# Nanobody variants against a bacterial NIPSNAP domain-containing protein

Target, a bacterial NIPSNAP domain-containing protein: MSLIHRRIFYAKVGAANELVQLMHDDNSAMARFGSAINSRILTDHMTGRSDRVVMEWEADDIWSMDAAMNQVMANPEGADFFGEWMEKLNALIHYSEGELWDVR

Starting nanobody, numbered sequentially along the chain: QLQLVETGGGLVKPGGSLRLSCVVSGFNVAFLSFAWVRQAPGKELEWVSDILVYFGITYYADSVKGRFTISTDNAKNTLYLQMSSLKPEDTAVYYCARIEYAGGGLYYYWGQGTQVTVSS

Modelled complex:
């Protein structure tokens, strides 16, 4: 039994590709400084919208994802990376939404 | 190291509003998880709300849903509890806490608390 955390980011005009790269950077940093997490990055497919970037993480539960982030933040290099990452994120998006889904 | 300092408590009339603040030192709020808990006089600790900041996920006790909102201001490294439609039964010392999941369990690291009194 697993859980999917879906983050939906609404990119500013012209920012979606850089935002996709930022999501890849997130996953790479998680793997380097914490635990690799099963993930997918999705974008709109020729639907008129082109401003959404979706990151999904799959894990046993939300607290194991949180523990992975805590491990990253306990490493000074990880903490520095995510500090800069958050600044970049805030510059690229209008807002984001979070969802939790059970995998059955 | 980790320090949590609650402020914003006080006396308020029923139906009123109050915003509690929790200034966090030693760690970046944006990547951690926090709770508000409270203890009424002579009662056990009661969980109020959780926030998993990085993930943008919030949880609320049934007794406060629709009246309380947990949030953060990452630039100020501060956690908030916005309380509205306050009732006498909300009278308590309110604590902010960091939540850490480890070894299959949740562990809480507490602040000193701030008193909220709801009375006519």
């Amino acid at each position: 039994m697993s859980l999917i955390h879906r983050r939906i980011f609404y990119a500013k005009v012209g920012a979606a590709n850089e935002l996709v790269q930022l999501m890849h950077d997130d996953n790479s940093a998680m793997a380097r400084f914490g635990s690799a997490i099963n993930s997918r990055i999705l974008t709109d497919h020729m639907t008129g919208r082109s401003d959404r970037v979706v990151m999904e993480w799959e894990a046993d539960d939300i607290w194991s994802m949180d523990a992975a982030m805590n491990q990253v933040m306990a490493n000074p290099e990880g903490a520095d990376f995510f500090g800069e990452w958050m600044e970049k994120l805030n510059a690229l998006i209008h807002y984001s939404e979070g969802e939790l889904w059970d995998v059955r | 190291q980790l320090q949590l300092v609650e402020t914003g408590g006080g006396l308020v009339k029923p139906g009123g509003s109050l915003r509690l603040s929790c200034v966090v030192s030693g760690f970046n709020v944006a990547f951690l998880s926090f709770a508000w808990v409270r203890q009424a006089p002579g009662k056990e600790l009661e969980w109020v709300s959780d926030i998993l900041v990085y993930f943008g996920i919030t949880y609320y006790a049934d007794s406060v849903k629709g009246r309380f909102t947990i949030s953060t201001d990452n630039a100020k490294n501060t956690l908030y509890l916005q309380m509205s439609s306050l009732k006498p039964e909300d009278t308590a010392v309110y604590y902010c806490a960091r939540i850490e999941y480890a070894g299959g369990g949740l562990y809480y690291y507490w602040g000193q608390g701030t008193q909220v009194t709801v009375s006519s």

All complexes and binding outcomes here were computed rather than measured.

## Trial 1: F31K and Y59V

When introduced into this binder, F31K and Y59V severely impaired predicted binding. In CDR1, F31 had rested against target M69, M73, F82 and M86, while Y59 in CDR2 only grazed target I62 and L100. The variant could not be placed reliably. A charge in that greasy patch was a plausible cause, although neither mutation was tested alone.

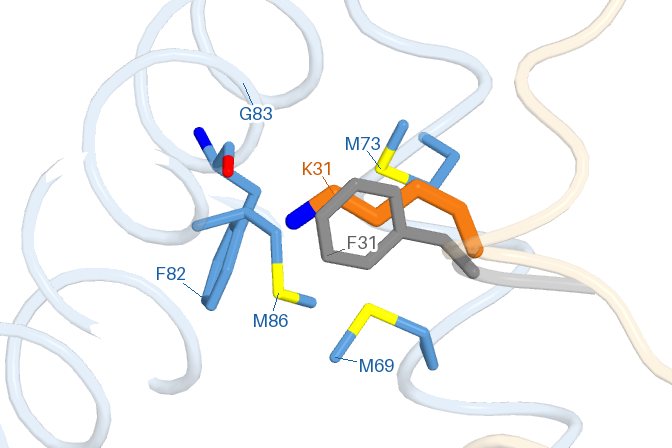
F31K laid onto the earlier pose, with the old side chain gray, the new one orange, and target residues including M69, M73, F82 and M86 blue. The close-ups each come from a single predicted structure, whose polar contacts are dashed; only those that persist from model to model count as bonds in the text.

## Trial 2: F55L

In predicted binding, F55L made the binder inferior to the baseline. This CDR2 ring had touched target H5, W57, I62, M65 and D66. Leucine lost the D66 contact, and an added backbone hydrogen bond to target R7 apparently did not make up for the smaller side chain.

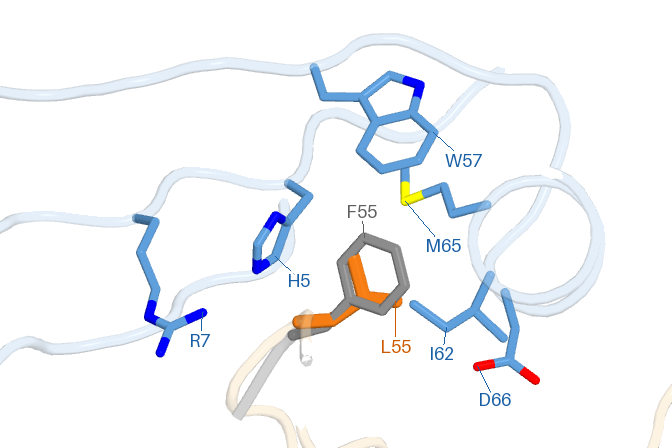
F55L among target H5, R7, W57, I62, M65 and D66.

## Trial 3: S33N

S33N made modeled binding weaker. The CDR1 serine had hydrogen-bonded to target D66. Asparagine can also donate such bonds but may have been too long here, though its placement was uncertain.

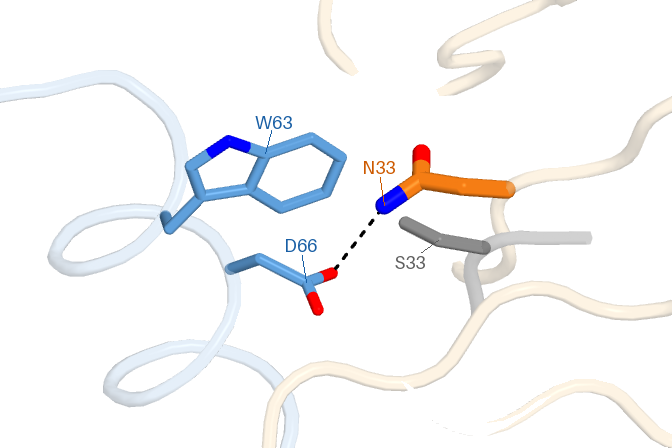
S33N beside target W63 and D66.

## Trial 4: L52I and Y54L

Modeled together, L52I and Y54L appeared to impair binding greatly. In CDR2, L52 had leaned on target I62 and W63. Y54 had hydrogen-bonded to target R7 and D26 while nestling among R7, W57, M69, F82 and W85. No dependable complex emerged. Leucine lacks tyrosine's ring and hydroxyl, but the two mutations' effects could not be separated.

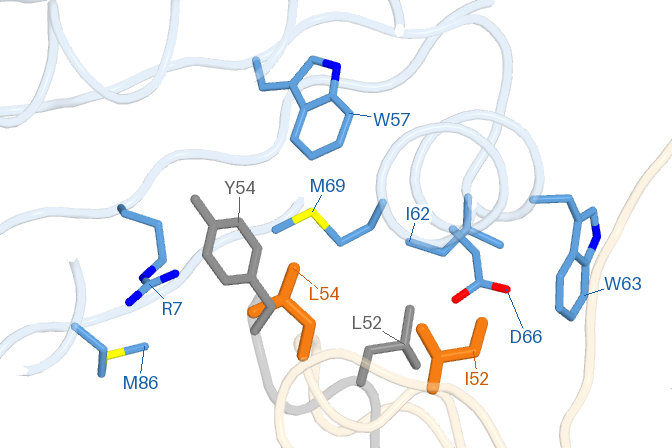
Y54L and L52I near target R7, W57, I62, W63 and M69.

## Trial 5: I57F

According to the model, I57F likely diminished binding. The CDR2 isoleucine had lain against target strand residues H5 and L100. A rigid ring perhaps fitted poorly there, but the pose was too uncertain to tell.

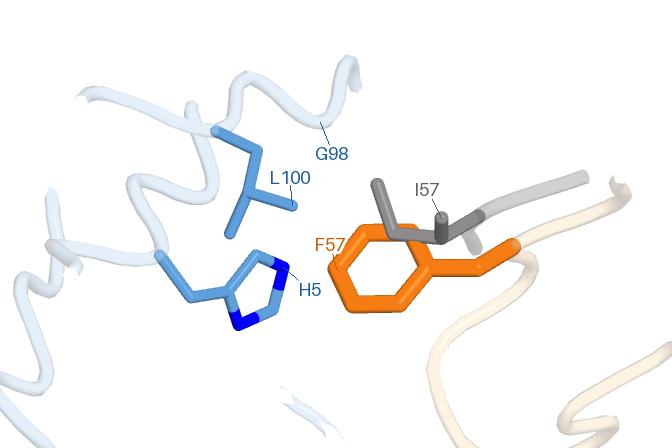
I57F beside target H5, G98 and L100.

## Trial 6: F31Y

The model estimated that F31Y diminished binding. The mutation added only a hydroxyl to the ring facing target M69, M73, F82 and M86, yet left no convincing pose. Burying a polar group there was probably costly.

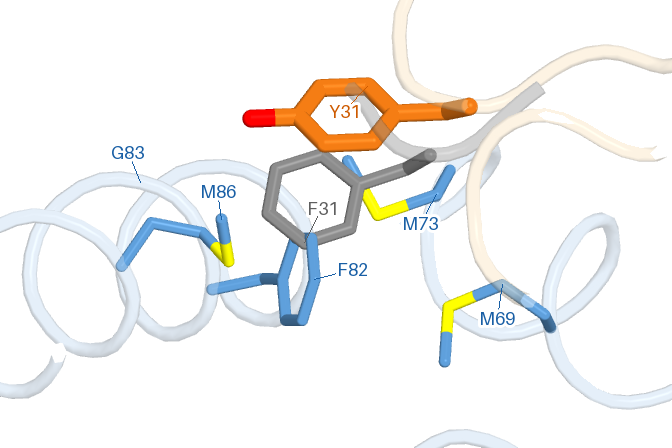
F31Y facing target M69, M73, F82 and M86.

## Trial 7: L52G and F55L

Introducing L52G and F55L sharply impaired predicted binding, and the binder's position became unclear. Since F55L alone had hurt less, stripping away the side chain that met target I62 and W63 likely added to the damage.

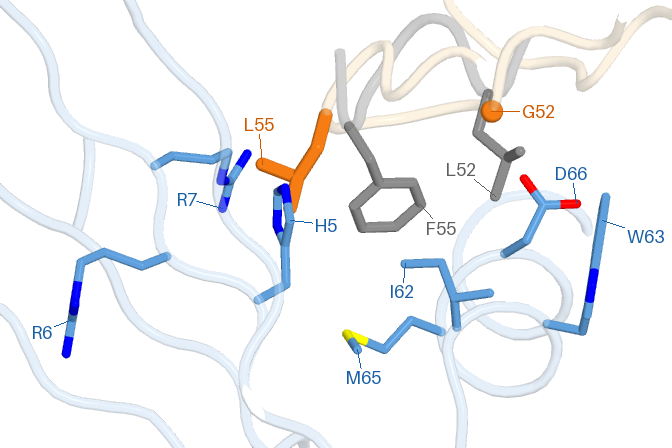
F55L and L52G laid onto the earlier pose, near target H5, I62, W63 and M65.

## Trial 8: F55W

F55W left the binder below the baseline in computed binding. No trustworthy pose showed why, but the space bounded by target H5, W57, I62, M65 and D66 may have been too tight for an indole.

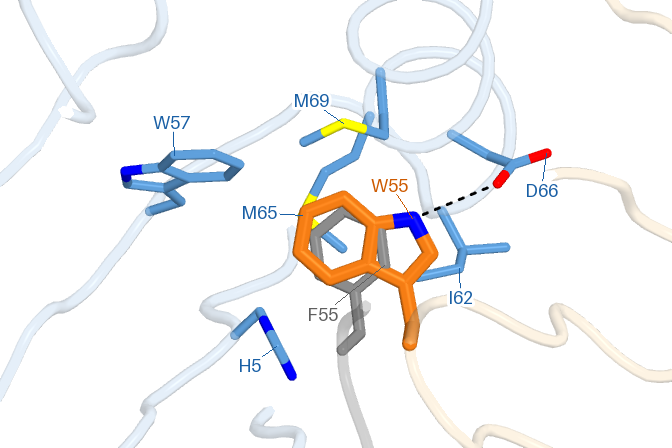
F55W among target H5, W57, I62, M65 and D66.

## Trial 9: I99T

I99T made predicted binding much weaker. This CDR3 isoleucine had pressed against target W63. The variant's contacts were uncertain, but a smaller, polar threonine presumably covered that ring less well.

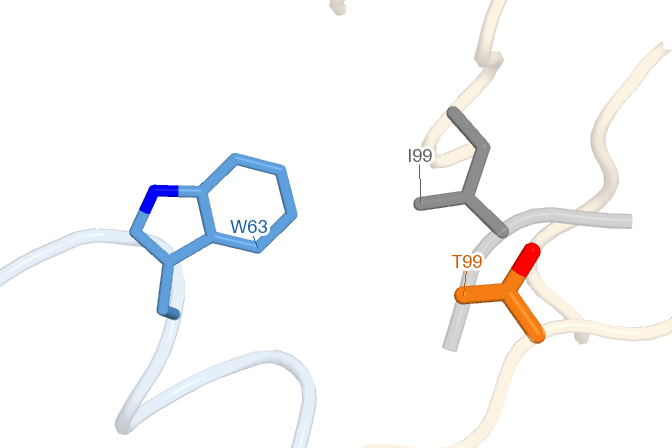
I99T next to target W63.

## Trial 10: G56L

G56L appeared to enhance binding in the model. The CDR2 glycine had made no consistent contact, whereas leucine reached target strand residues S96, E97 and G98. Binder I57 also picked up target G98. Covering unused strand surface likely explained the gain, and G56L entered the baseline.

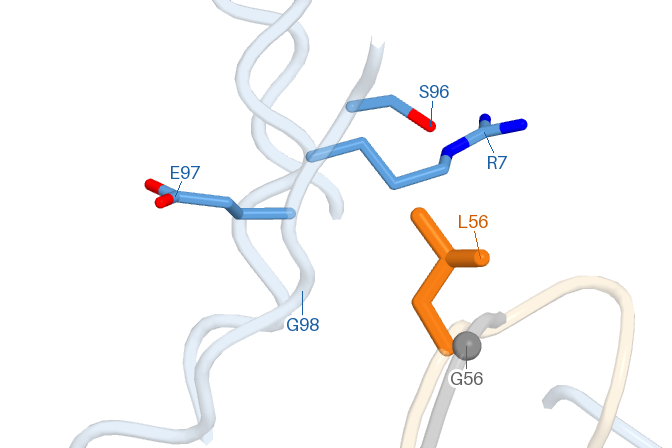
G56L alongside target R7, S96, E97 and G98.

## Trial 11: Y54G

Going by the model, Y54G likely caused a large loss of binding. Glycine removed both the hydrogen-bonding partner of target R7 and D26 and the ring that met W57, M69, F82 and W85. No reliable pose remained, suggesting that this tyrosine was an anchor.

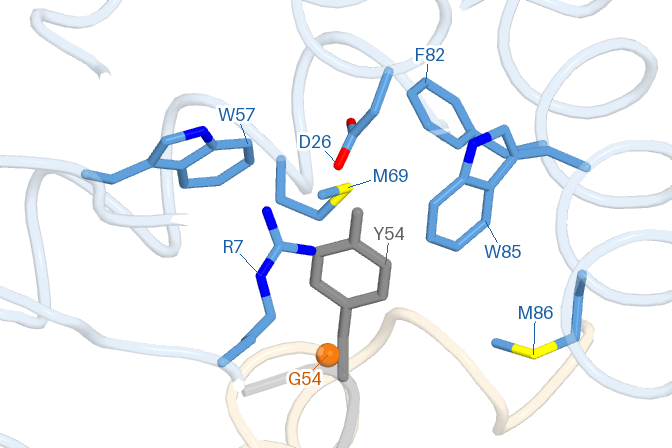
Y54G amid target R7, D26, W57, M69, F82 and W85.

## Trial 12: F55I

The model estimated that F55I greatly diminished binding. In the baseline, F55 touched target M69 as well as its earlier partners. Isoleucine is hydrophobic too, but its branched shape probably could not replace a flat ring, and the complex was poorly defined.

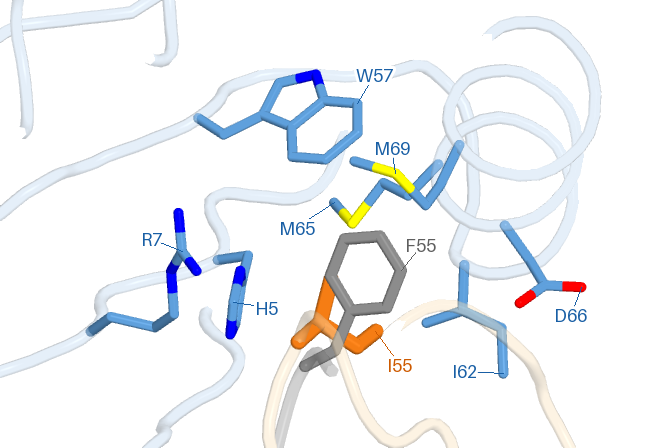
F55I among target H5, W57, I62, M65 and M69.

## Trial 13: L32Y

Placed in this binder, L32Y improved predicted binding. The CDR1 leucine had no lasting contact, while tyrosine reached target helix residues N70 and M73, presumably thanks to its length. Binder L56 also gained contact with target R7. L32Y joined G56L in the baseline.

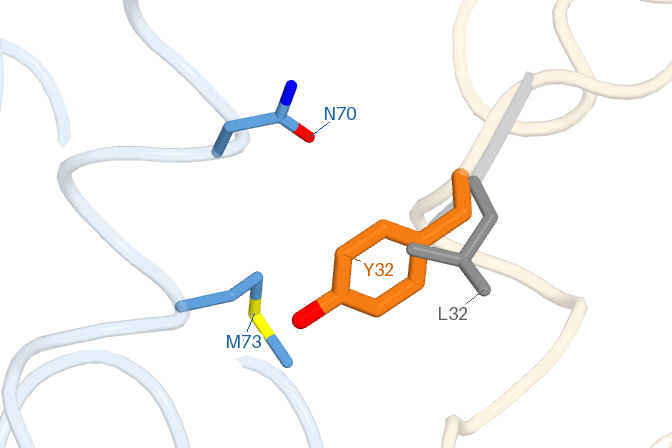
L32Y beside target N70 and M73.

## Trial 14: Y54A and Y101P

For predicted binding, Y54A with Y101P was far inferior to the baseline. Alanine removed the ring and hydroxyl of Y54, while proline replaced a CDR3 tyrosine lying against target W63 and S64. The binder could not be positioned with confidence. This echoed Y54G, although proline may also have distorted its loop.

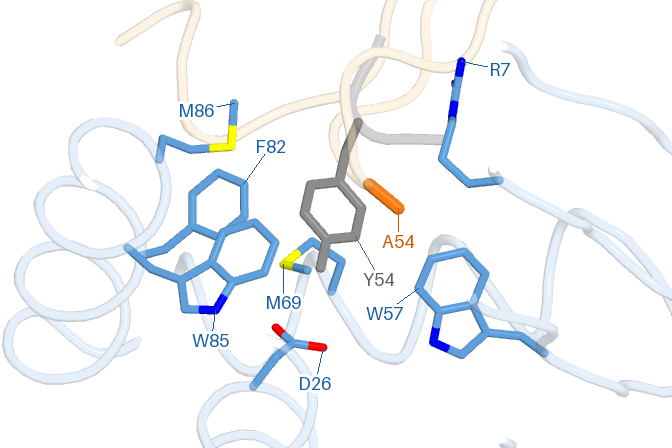
Y54A amid target R7, D26, W57, F82 and W85.

## Trial 15: I57Y

I57Y made computed binding much weaker. Isoleucine had touched target H5, G98, E99 and L100. Tyrosine traded G98 for I62 and hydrogen-bonded to H5 and the E99 backbone. However, binder Y54 lost its packing against target R7 and F82, and its hydrogen bond to R7 gave way to a backbone one. The new bonds seemingly came at the anchor's expense.

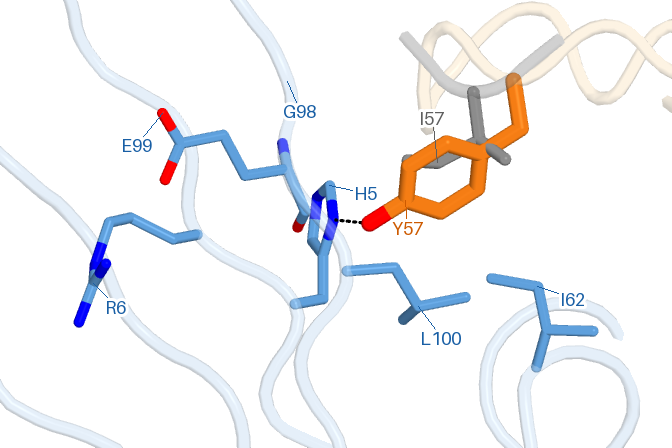
I57Y near target H5, I62, G98, E99 and L100.

## Trial 16: F31H

When modeled, F31H appeared to impair binding severely. Histidine kept target M73 but lost M69, F82 and M86. Binder Y32 lost target M73, and binder Y54 lost its R7 packing and D26 hydrogen bond. New contacts elsewhere, with target I62, W63 and D66, did not compensate. Again, this patch seemed to disfavor polarity.

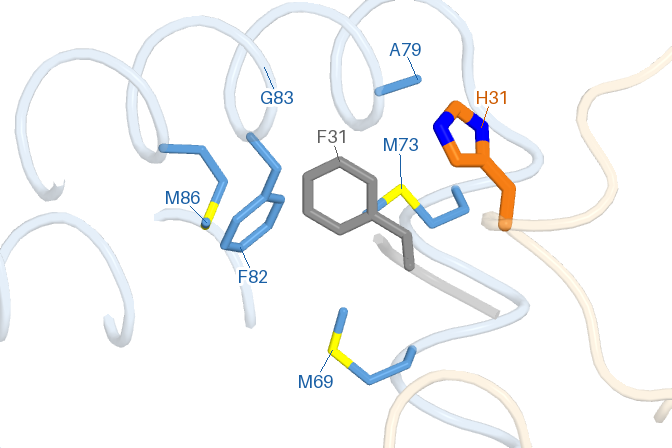
F31H facing target M69, M73, F82 and M86.

## Trial 17: Y101S and L106W

The model indicated that Y101S with L106W likely enhanced binding. In CDR3, Y101 had touched target W63 and S64, and L106 had touched W63. Serine instead sat against target D66 and A67, hydrogen-bonded to D66 and made a backbone hydrogen bond to N70. W106 had no persistent contact.

Binder D50 and Y59 now met target W63, and Y59 also met I62, while binder Y32 and L56 lost target N70 and R7, respectively. CDR3 may have settled better against the helix, but neither mutation could be credited alone. Both entered the baseline.

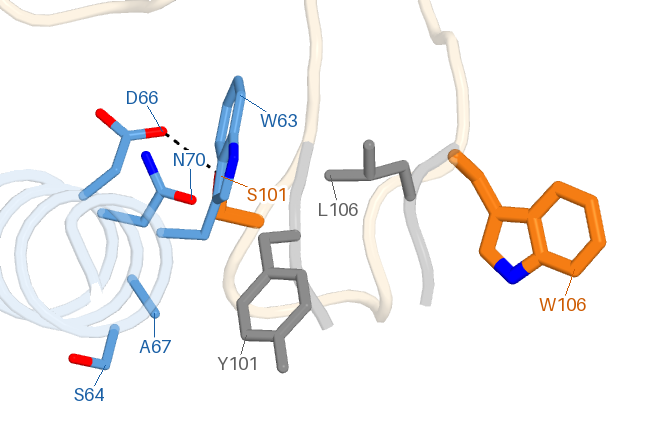
Y101S and L106W near target W63, S64, D66, A67 and N70.

## Trial 18: Y32I

By the model's estimate, Y32I sharply diminished binding. Isoleucine lost the tyrosine's contact with target M73, and binder D50 and Y59 lost their hold on the target's I62/W63 patch. Like the original leucine, it probably lacked the reach.

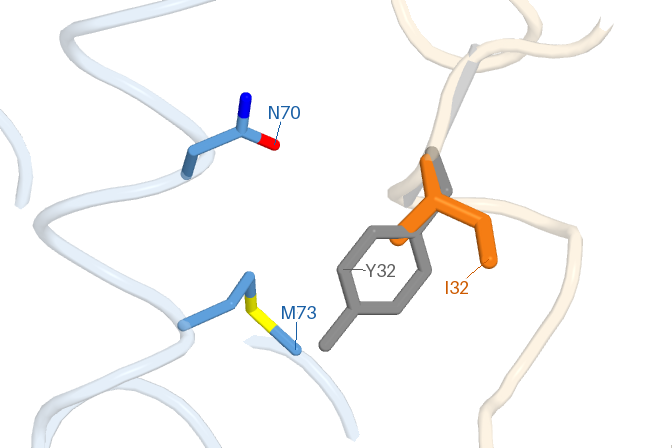
Y32I beside target N70 and M73.

## Trial 19: L52I and F55Y

Introduced together, L52I and F55Y strongly impaired predicted binding. I52 retained leucine's contacts with target I62, W63 and D66, but Y55 lost D66 and M69. Binder Y54 gained target M86 while losing W57 and its hydrogen bond to R7. The extra hydroxyl may have shifted CDR2, though L52I could have contributed.

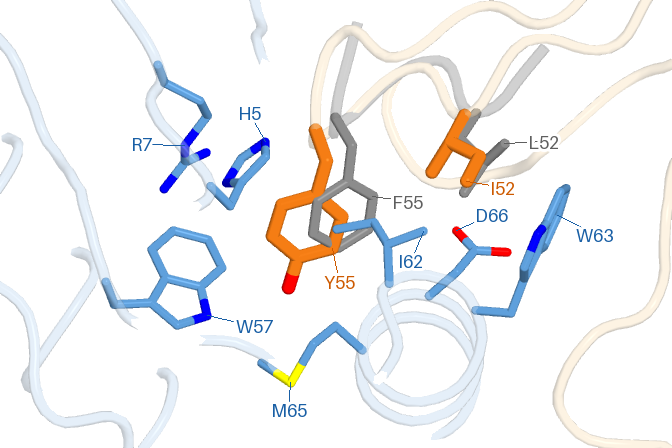
F55Y and L52I near target H5, R7, W57, I62, W63 and D66.

## What this target wants from a binder

The best design carried L32Y, G56L, Y101S and L106W, and its predicted binding was far better than that of the start.

Final nanobody: QLQLVETGGGLVKPGGSLRLSCVVSGFNVAFYSFAWVRQAPGKELEWVSDILVYFLITYYADSVKGRFTISTDNAKNTLYLQMSSLKPEDTAVYYCARIESAGGGWYYYWGQGTQVTVSS

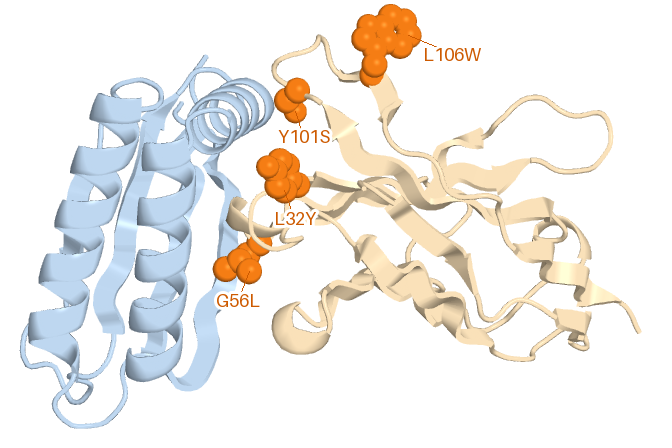
The final complex, with the target pale blue, the binder pale orange and side chains that differ from the start as orange spheres.

The predictions favored an aromatic core on the binder. Tyrosine at 54 combined hydrogen bonds to target R7 and D26 with hydrophobic burial. Phenylalanine at 55 fitted between the target's strands and helix, and phenylalanine at 31 covered target M73, F82 and M86. Around that core, they favored aliphatic L52 and I99 against target W63, I57 against target H5 and L100, and a small hydrogen-bond donor, S33, at target D66.

Predicted gains came at the edges: leucine at 56 along target S96 to G98, tyrosine at 32 reaching target M73, and the S101/W106 pair, with the serine engaging target D66 and N70.

The predictions disfavored more polar residues at binder position 31, aliphatic ones at 32, asparagine at 33, truncation at 54, aromatic rings at 57, threonine at 99 and every replacement tried at 55. Even extra hydrogen bonds were a poor trade when Y54 was disturbed along the way.